# Reading a nanobody interface with an anti-sigma factor antagonist

Target, an anti-sigma factor antagonist from Streptomycetaceae: MPEYALTIEVRTRPVGVTVVALAGELDHHTAPRLHRAVERTAEDLPLVLDLTRLGFCDSVGVAELLFAFRRTRAAGTSLALAGTSPDLGRLLAMAGVDGLLPSHDTVDAAVGALHRGG

Starting nanobody: QLQLVETGGGLVKPGGSLRLSCVVSGFLSKFDYLAWVRQAPGKELEWVSSIVLLFSITYYEDSVKGRFTISTDNAKNTLYLQMSSLKPEDTAVYYCARLNLLDPDRDYWGQGTQVTVSS

Backbone model:
């Protein structure tokens, strides 16, 4: 049986932006792992959530993206998404939070936007 | 200031039922995440059930699914946990929580209510 549904990789780019890359499914079973991974990142750096390989995200998953956003705002830094799927994009727009979670087509574009703003 | 008040705990025999209530003061928003969390003696906090108000969708820990039902009455700002088929393993202090997805200064926890399931 498959034993995992979410893979998380964390890398800090030389320009001083943390990238947390997700692959698989973000839901109420896996969201706590993302929460803990984000809590271990440097608080003073901008954060990119790389969603390019994320295959599923439910409402708990969206809540977890927003928890990451509130952490960056509380620390005086910023957050961006990379590679949101059309389904996730619709979910964010339906929730009215797409303006809080700016999305970029690529990780490099997201990193560039946060580095210049930071 | 904190105005989360839990009621409905008590002593019940295995197989019994209890309904927990939590009055959530202030204004509910779509960015509120409402939850029941429990702590058994000598154990860490365990998430039990939640409602993500952004989509009005409920979630349950696997061990309580089919036995517990979370619900809200938004007109009364009240969160409920209907517990049935209670087991000794459900013995814990149950807390309600209101977490705001955007603002940690709007996170509030209740004082807890004891549920004891014993023969």
């Amino acid at each position: 049986m498959p034993e995992y549904a979410l893979t998380i990789e964390v890398r800090t780019r030389p320009v001083g932006v943390t990238v947390v890359a997700l692959a698989g499914e973000l839901d109420h079973h896996t969201a706590p792992r993302l929460h803990r991974a984000v809590e271990r990142t440097a608080e003073d750096l901008p954060l990119v959530l790389d969603l390019t390989r994320l295959g599923f995200c439910d409402s708990v998953g969206v809540a977890e993206l927003l928890f990451a956003f509130r952490r960056t705002r509380a620390a005086g830094t910023s957050l961006a998404l990379a590679g949101t799927s059309p389904d996730l994009g619709r979910l964010l727009a339906m929730a009215g939070v797409d303006g809080l979670l700016p999305s970029h087509d690529t990780v490099d574009a997201a990193v560039g936007a946060l580095h210049r703003g930071g | 200031q904190l105005q989360l008040v839990e009621t409905g705990g008590g002593l019940v025999k295995p197989g019994g039922s209890l309904r927990l209530s939590c009055v959530v003061s202030g204004f509910l928003s779509k960015f509120d995440y409402l939850a029941w969390v429990r702590q058994a003696p000598g154990k860490e906090l365990e998430w039990v059930s939640s409602i993500v108000l952004l989509f009005s969708i409920t979630y349950y820990e696997d061990s309580v699914k089919g036995r517990f039902t979370i619900s809200t009455d938004n007109a009364k700002n009240t969160l409920y946990l209907q517990m049935s088929s209670l087991k000794p393993e459900d013995t814990a202090v149950y807390y309600c929580a209101r977490l705001n997805l955007l603002d940690p200064d709007r996170d509030y926890w209740g004082q807890g209510t004891q549920v004891t399931v014993s023969s």

The site is mostly helical, with a nonpolar patch around target Leu66 and Phe67 flanked by Arg70 and Arg73. The binder's CDR3 loop covers this region, CDR2 lies near target Ser59 and Val60, and CDR1 meets target Ala95 and Val97.

All structures and binding outcomes here come from computation, not experiment. Numbering is sequential along each chain and follows no antibody scheme. Every replacement is in the binder, and each design is compared with the working design, the best so far.

## The nonpolar contacts of CDR2 and CDR3

Phe55→Val/Asn100→Asp is predicted to weaken binding. In CDR2, Phe55 rests against target Ser59, Val62, Leu91, Met94 and Ala95, while in CDR3 the Asn100 backbone hydrogen-bonds to target Arg70. Valine probably cannot fill the ring's space, but this design cannot be placed reliably on the target, and either replacement could be responsible.

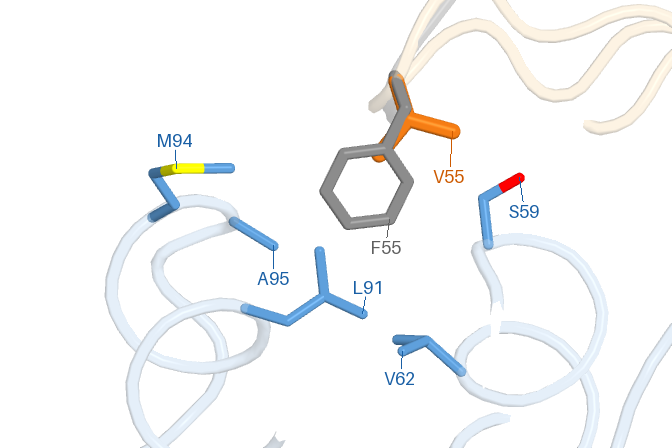
Phe55→Val is overlaid on the earlier pose near target Val62, Leu91 and Met94, with the old side chain gray, the new one orange and target residues blue. Here and below, any dashes link polar atoms that lie close in one sampled model; only those that persist from model to model count as bonds in the text.

With Leu101→Asn/Pro104→Gln, predicted affinity falls sharply. In the working design, CDR3's Leu101 sits on target Ala63, Leu66 and Phe67, and Pro104 lies against target Arg70. The new contacts are uncertain, but an amide suits a nonpolar patch poorly, and losing proline may loosen the loop.

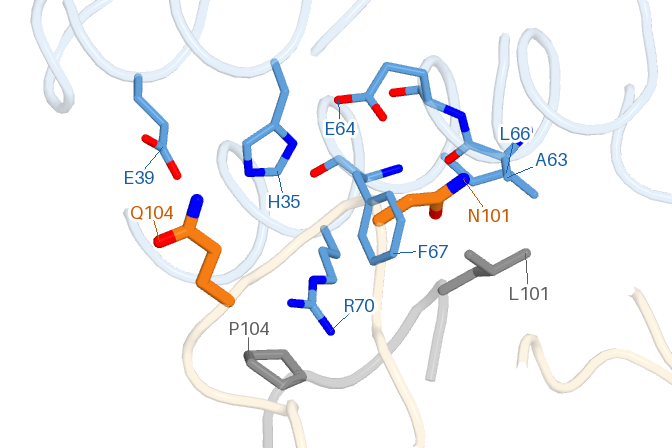
Leu101→Asn/Pro104→Gln is overlaid on the earlier pose beside target Leu66, Phe67 and Arg70.

Phe55→Asn/Leu101→Trp ranks far lower. No dependable pose emerges. Asparagine may leave the surface around target Val62 uncovered, while tryptophan may be too bulky for leucine's place.

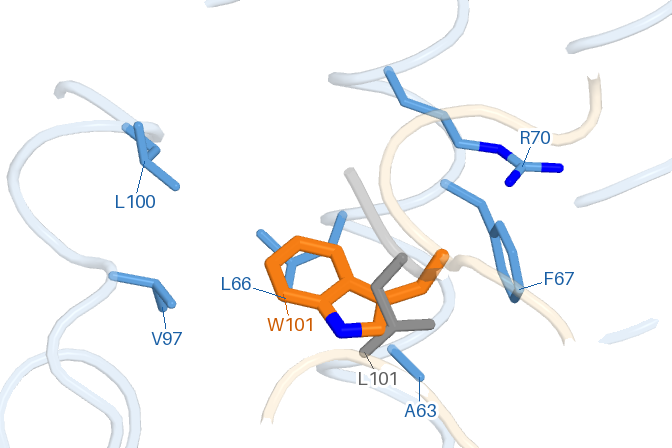
Leu101→Trp appears on the earlier pose near target Ala63, Leu66 and Phe67.

Leu101→Asp/Pro104→Trp is predicted to be very harmful. The geometry is unresolved, but burying a carboxylate against target Leu66 and Phe67 would strip away its water without offering a charged partner.

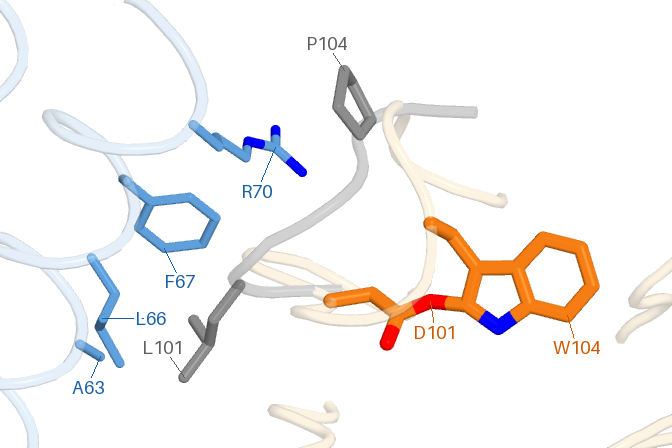
Leu101→Asp/Pro104→Trp is set on the earlier pose by target Leu66, Phe67 and Arg70.

For Val52→Trp/Pro104→Glu, predicted affinity falls steeply. CDR2's Val52 fits against target Ser59 and Val60, where an indole may lack room. Glutamate could in principle pair with target Arg70, but there is no trustworthy pose to support that.

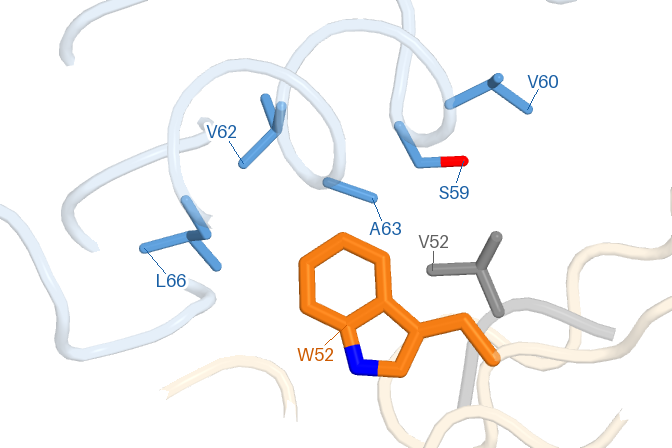
Val52→Trp is shown with target Ser59, Val60 and Ala63.

Tyr59→Thr/Leu101→Val is predicted to weaken binding greatly. Binder Tyr59, in CDR2, contacts target His28, Asp58 and Val60 and hydrogen-bonds to target Ser59. Both new side chains are shorter and may fail to reach their partners, although their placement is uncertain.

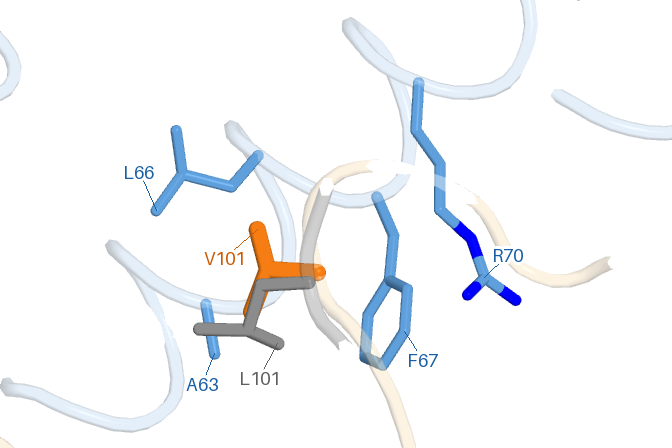
Leu101→Val is overlaid on the earlier pose near target Ala63, Leu66 and Phe67.

The Lys30→Leu/Leu101→Asp design ranks far lower. Leucine lacks the amine of CDR1's Lys30, which hydrogen-bonds to the backbone of target Ala95, and aspartate again brings charge to the nonpolar patch. Either could matter, and the model settles on no clear arrangement.

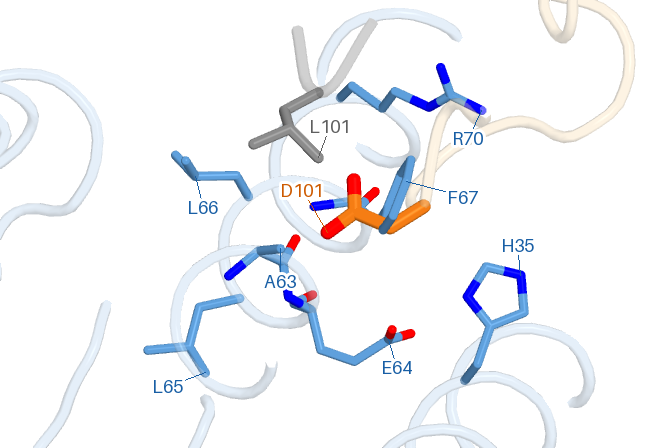
Leu101→Asp appears on the earlier pose among target Ala63, Glu64, Leu66 and Phe67.

Tyr33→Asn/Tyr59→Lys is predicted to be harmful. CDR1's Tyr33 only grazes target Phe67, so losing the broader packing of binder Tyr59 is a plausible cause. Without a reliable pose, this remains an inference.

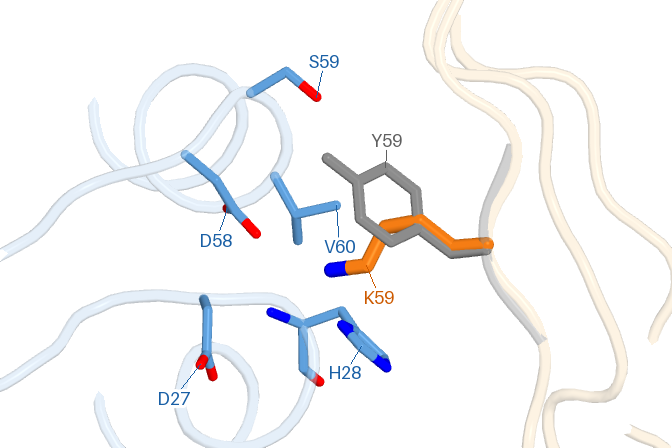
Tyr59→Lys is set on the earlier pose near target His28, Asp58 and Ser59.

## Around target Arg70

With Leu101→Trp/Pro104→Tyr, predicted affinity falls. Trp101 keeps target Leu66 and Phe67 but loses Ala63, and Tyr104 lies on target Arg73 instead of Arg70. The binder shifts, so its Tyr33 gains packing and a hydrogen bond with target Arg70, its Phe55 trades target Leu91 for Ala63, and its Tyr59 loses target His28 and Ser59. The larger rings seem to fit at a cost elsewhere.

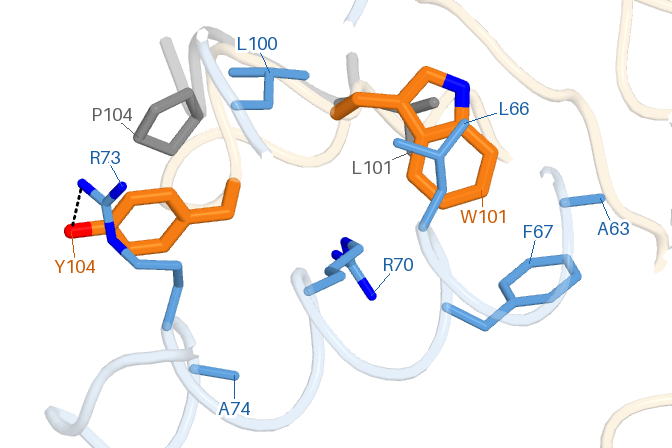
Leu101→Trp/Pro104→Tyr is shown by target Phe67, Arg70 and Arg73, with the old binder laid onto the new pose.

Phe55→His/Asp107→Gln ranks much lower. CDR3's Asp107 forms a salt bridge with target Arg70 that neutral glutamine cannot reproduce, and histidine is more polar than phenylalanine. Both may contribute, though the new contacts are unknown. The starting sequence is still the working design.

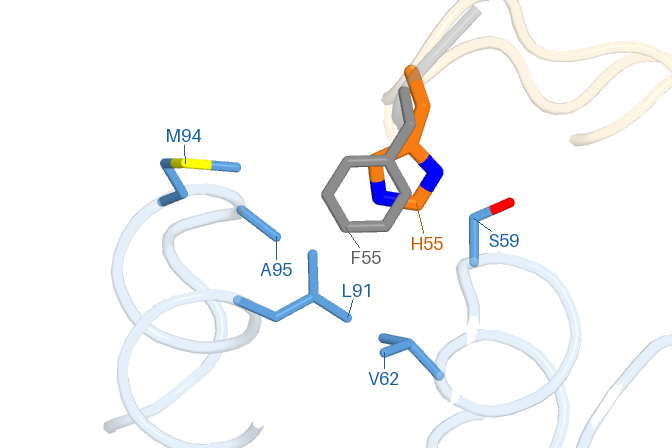
Phe55→His is overlaid on the earlier pose near target Val62, Leu91 and Met94.

Asn100→His/Arg106→Ser is predicted to strengthen binding and becomes the working design. His100 keeps the hydrogen bond to target Arg70, which uses the binder's backbone, and CDR3 position 106 has no lasting contact before or after. The pose shifts, bringing binder Val52 onto target Phe67, Ile57 onto target Val60 and Leu99 onto target Arg70, while binder Tyr59 leaves target His28, Ser59 and Val60. Removing a positive charge may ease the approach to the target's arginines, but neither replacement is tested alone.

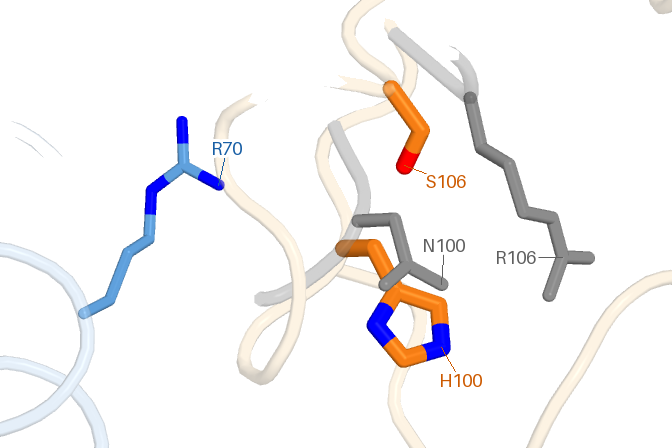
Asn100→His/Arg106→Ser is shown with target Arg70, with the old binder laid onto the new pose.

Under Leu99→Glu/Asp107→Tyr, predicted affinity falls sharply. Both original CDR3 residues engage target Arg70, one by packing and one by charge. No credible pose results, suggesting that an acid at 99 does not make up for losing that arrangement.

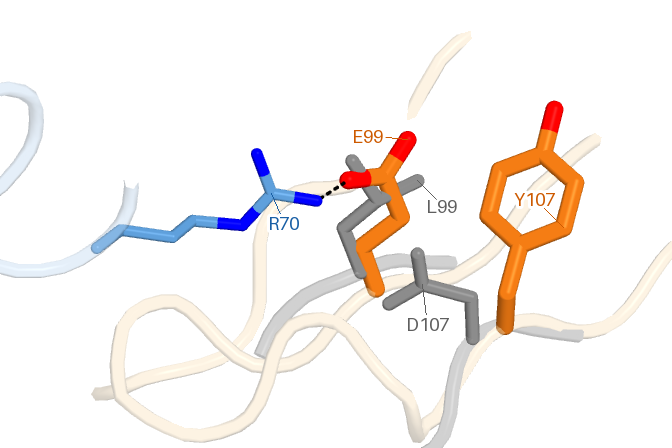
Leu99→Glu/Asp107→Tyr is shown beside target Arg70.

## Target Phe67 and the surrounding binder loops

Tyr59→Phe/Leu101→Glu is predicted to be strongly harmful. Binder Tyr59 now rests on target Phe67, and Leu101 on target Leu66 and Phe67. Adding charge to this patch seems costlier than removing a hydroxyl, though the new complex is too uncertain to inspect.

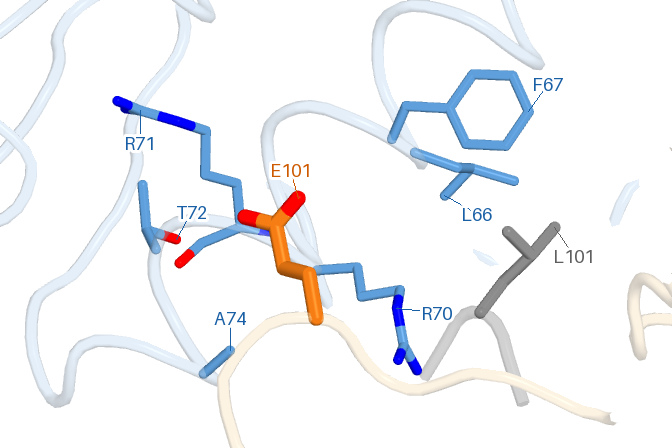
Leu101→Glu appears on the earlier pose near target Leu66, Phe67 and Arg70.

Ser29→Asp/Thr58→Lys ranks higher, and both replacements are carried forward. Neither position, in CDR1 and CDR2 respectively, touches the target consistently before or after, and binder Leu99 loses its packing on target Arg70. The contacts do not explain the gain.

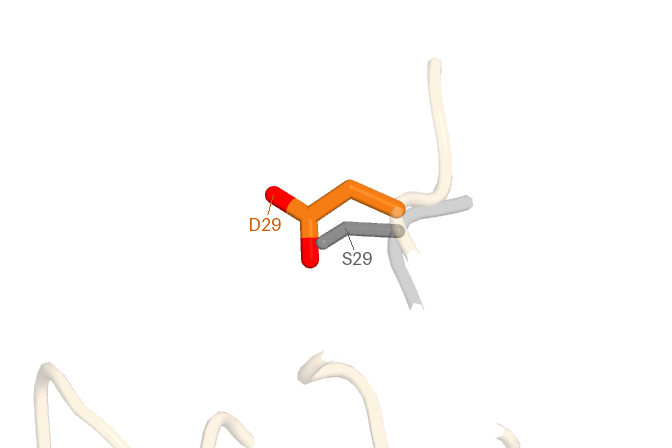
Ser29→Asp is shown with no target residue close enough to draw.

With Ser56→Gly/His100→Asn, predicted affinity rises, giving a new working design. CDR2 position 56 still makes no steady contact, and the restored Asn100 keeps its backbone bond to target Arg70. Binder Tyr33 gains a hydrogen bond to the same arginine, which may account for the rise. Glycine could let the loops settle differently, but its share cannot be separated.

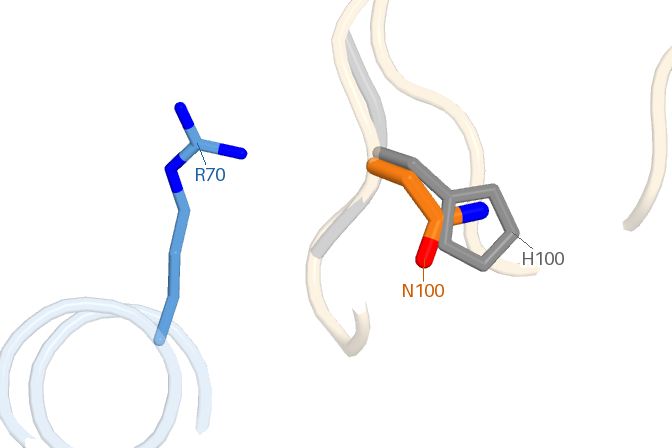
His100→Asn is shown beside target Arg70.

Tyr33→Gln/Asp107→Glu is predicted to weaken binding greatly. Gln33 still meets target Phe67 but loses tyrosine's packing and hydrogen bond with target Arg70. Glu107 only brushes that arginine, so the salt bridge disappears despite the conserved charge. A new backbone hydrogen bond from binder Pro104 to the arginine apparently cannot compensate.

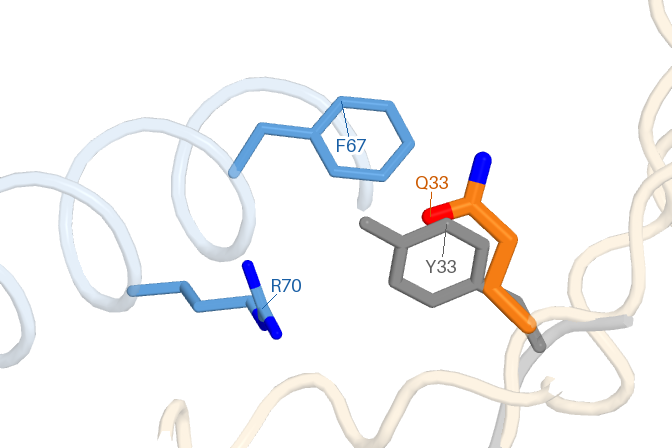
Tyr33→Gln is shown with target Phe67 and Arg70.

Phe31→Tyr/Val52→Leu ranks lower. In CDR1, Tyr31 preserves the packing on target Val97 and adds hydrogen bonds to the backbone of target Ala95 and Gly96. However, Leu52 meets target Ala63 in place of Phe67, and binder Tyr33 loses its hold on target Arg70. These losses seem to outweigh the added bonds.

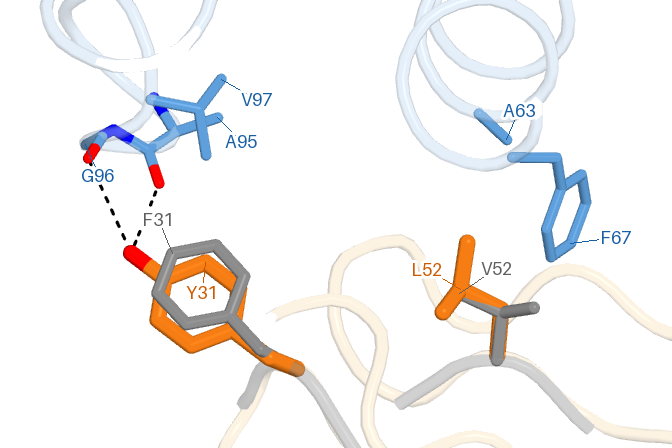
Phe31→Tyr/Val52→Leu is shown with target Ala63, Phe67, Ala95, Gly96 and Val97.

## The whole interface

The best design carries Ser29→Asp/Ser56→Gly/Thr58→Lys/Arg106→Ser, with asparagine back at position 100. It ranks far higher than the start, and its interface is predicted with moderate confidence.

Final nanobody: QLQLVETGGGLVKPGGSLRLSCVVSGFLDKFDYLAWVRQAPGKELEWVSSIVLLFGIKYYEDSVKGRFTISTDNAKNTLYLQMSSLKPEDTAVYYCARLNLLDPDSDYWGQGTQVTVSS

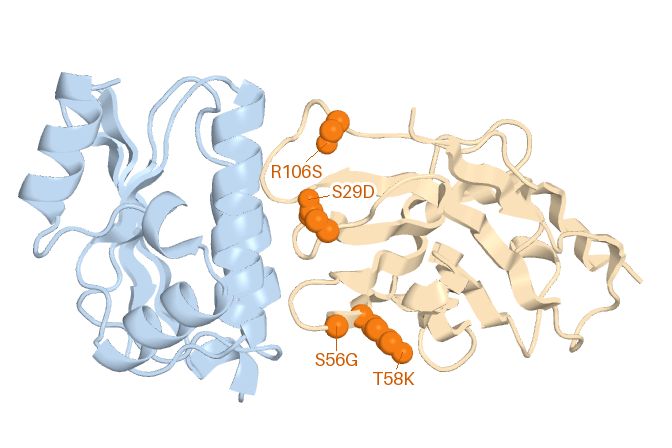
The final complex shows the target in pale blue and the binder in pale orange, with side chains that differ from the start as orange spheres.

The predictions favor well-fitted nonpolar side chains: Leu101 on target Leu66 and Phe67, Phe55 on target Val62 and Ala95, Val52 and Tyr59 on target Phe67, and Phe31 on target Val97. They also favor surrounding target Arg70 with a tyrosine at binder position 33, a short acid at 107, a backbone hydrogen bond from 100, and packing from Leu99 and Pro104, all present in the final model.

Because replacements come in pairs, rules for single positions are tentative. Still, the predictions argue against making binder position 101 polar, charged, smaller or bulkier, shrinking 55 or making it polar, enlarging 52, and replacing Pro104 or Asp107. They favor keeping this core and varying nearby loop positions that make no steady contact with the target.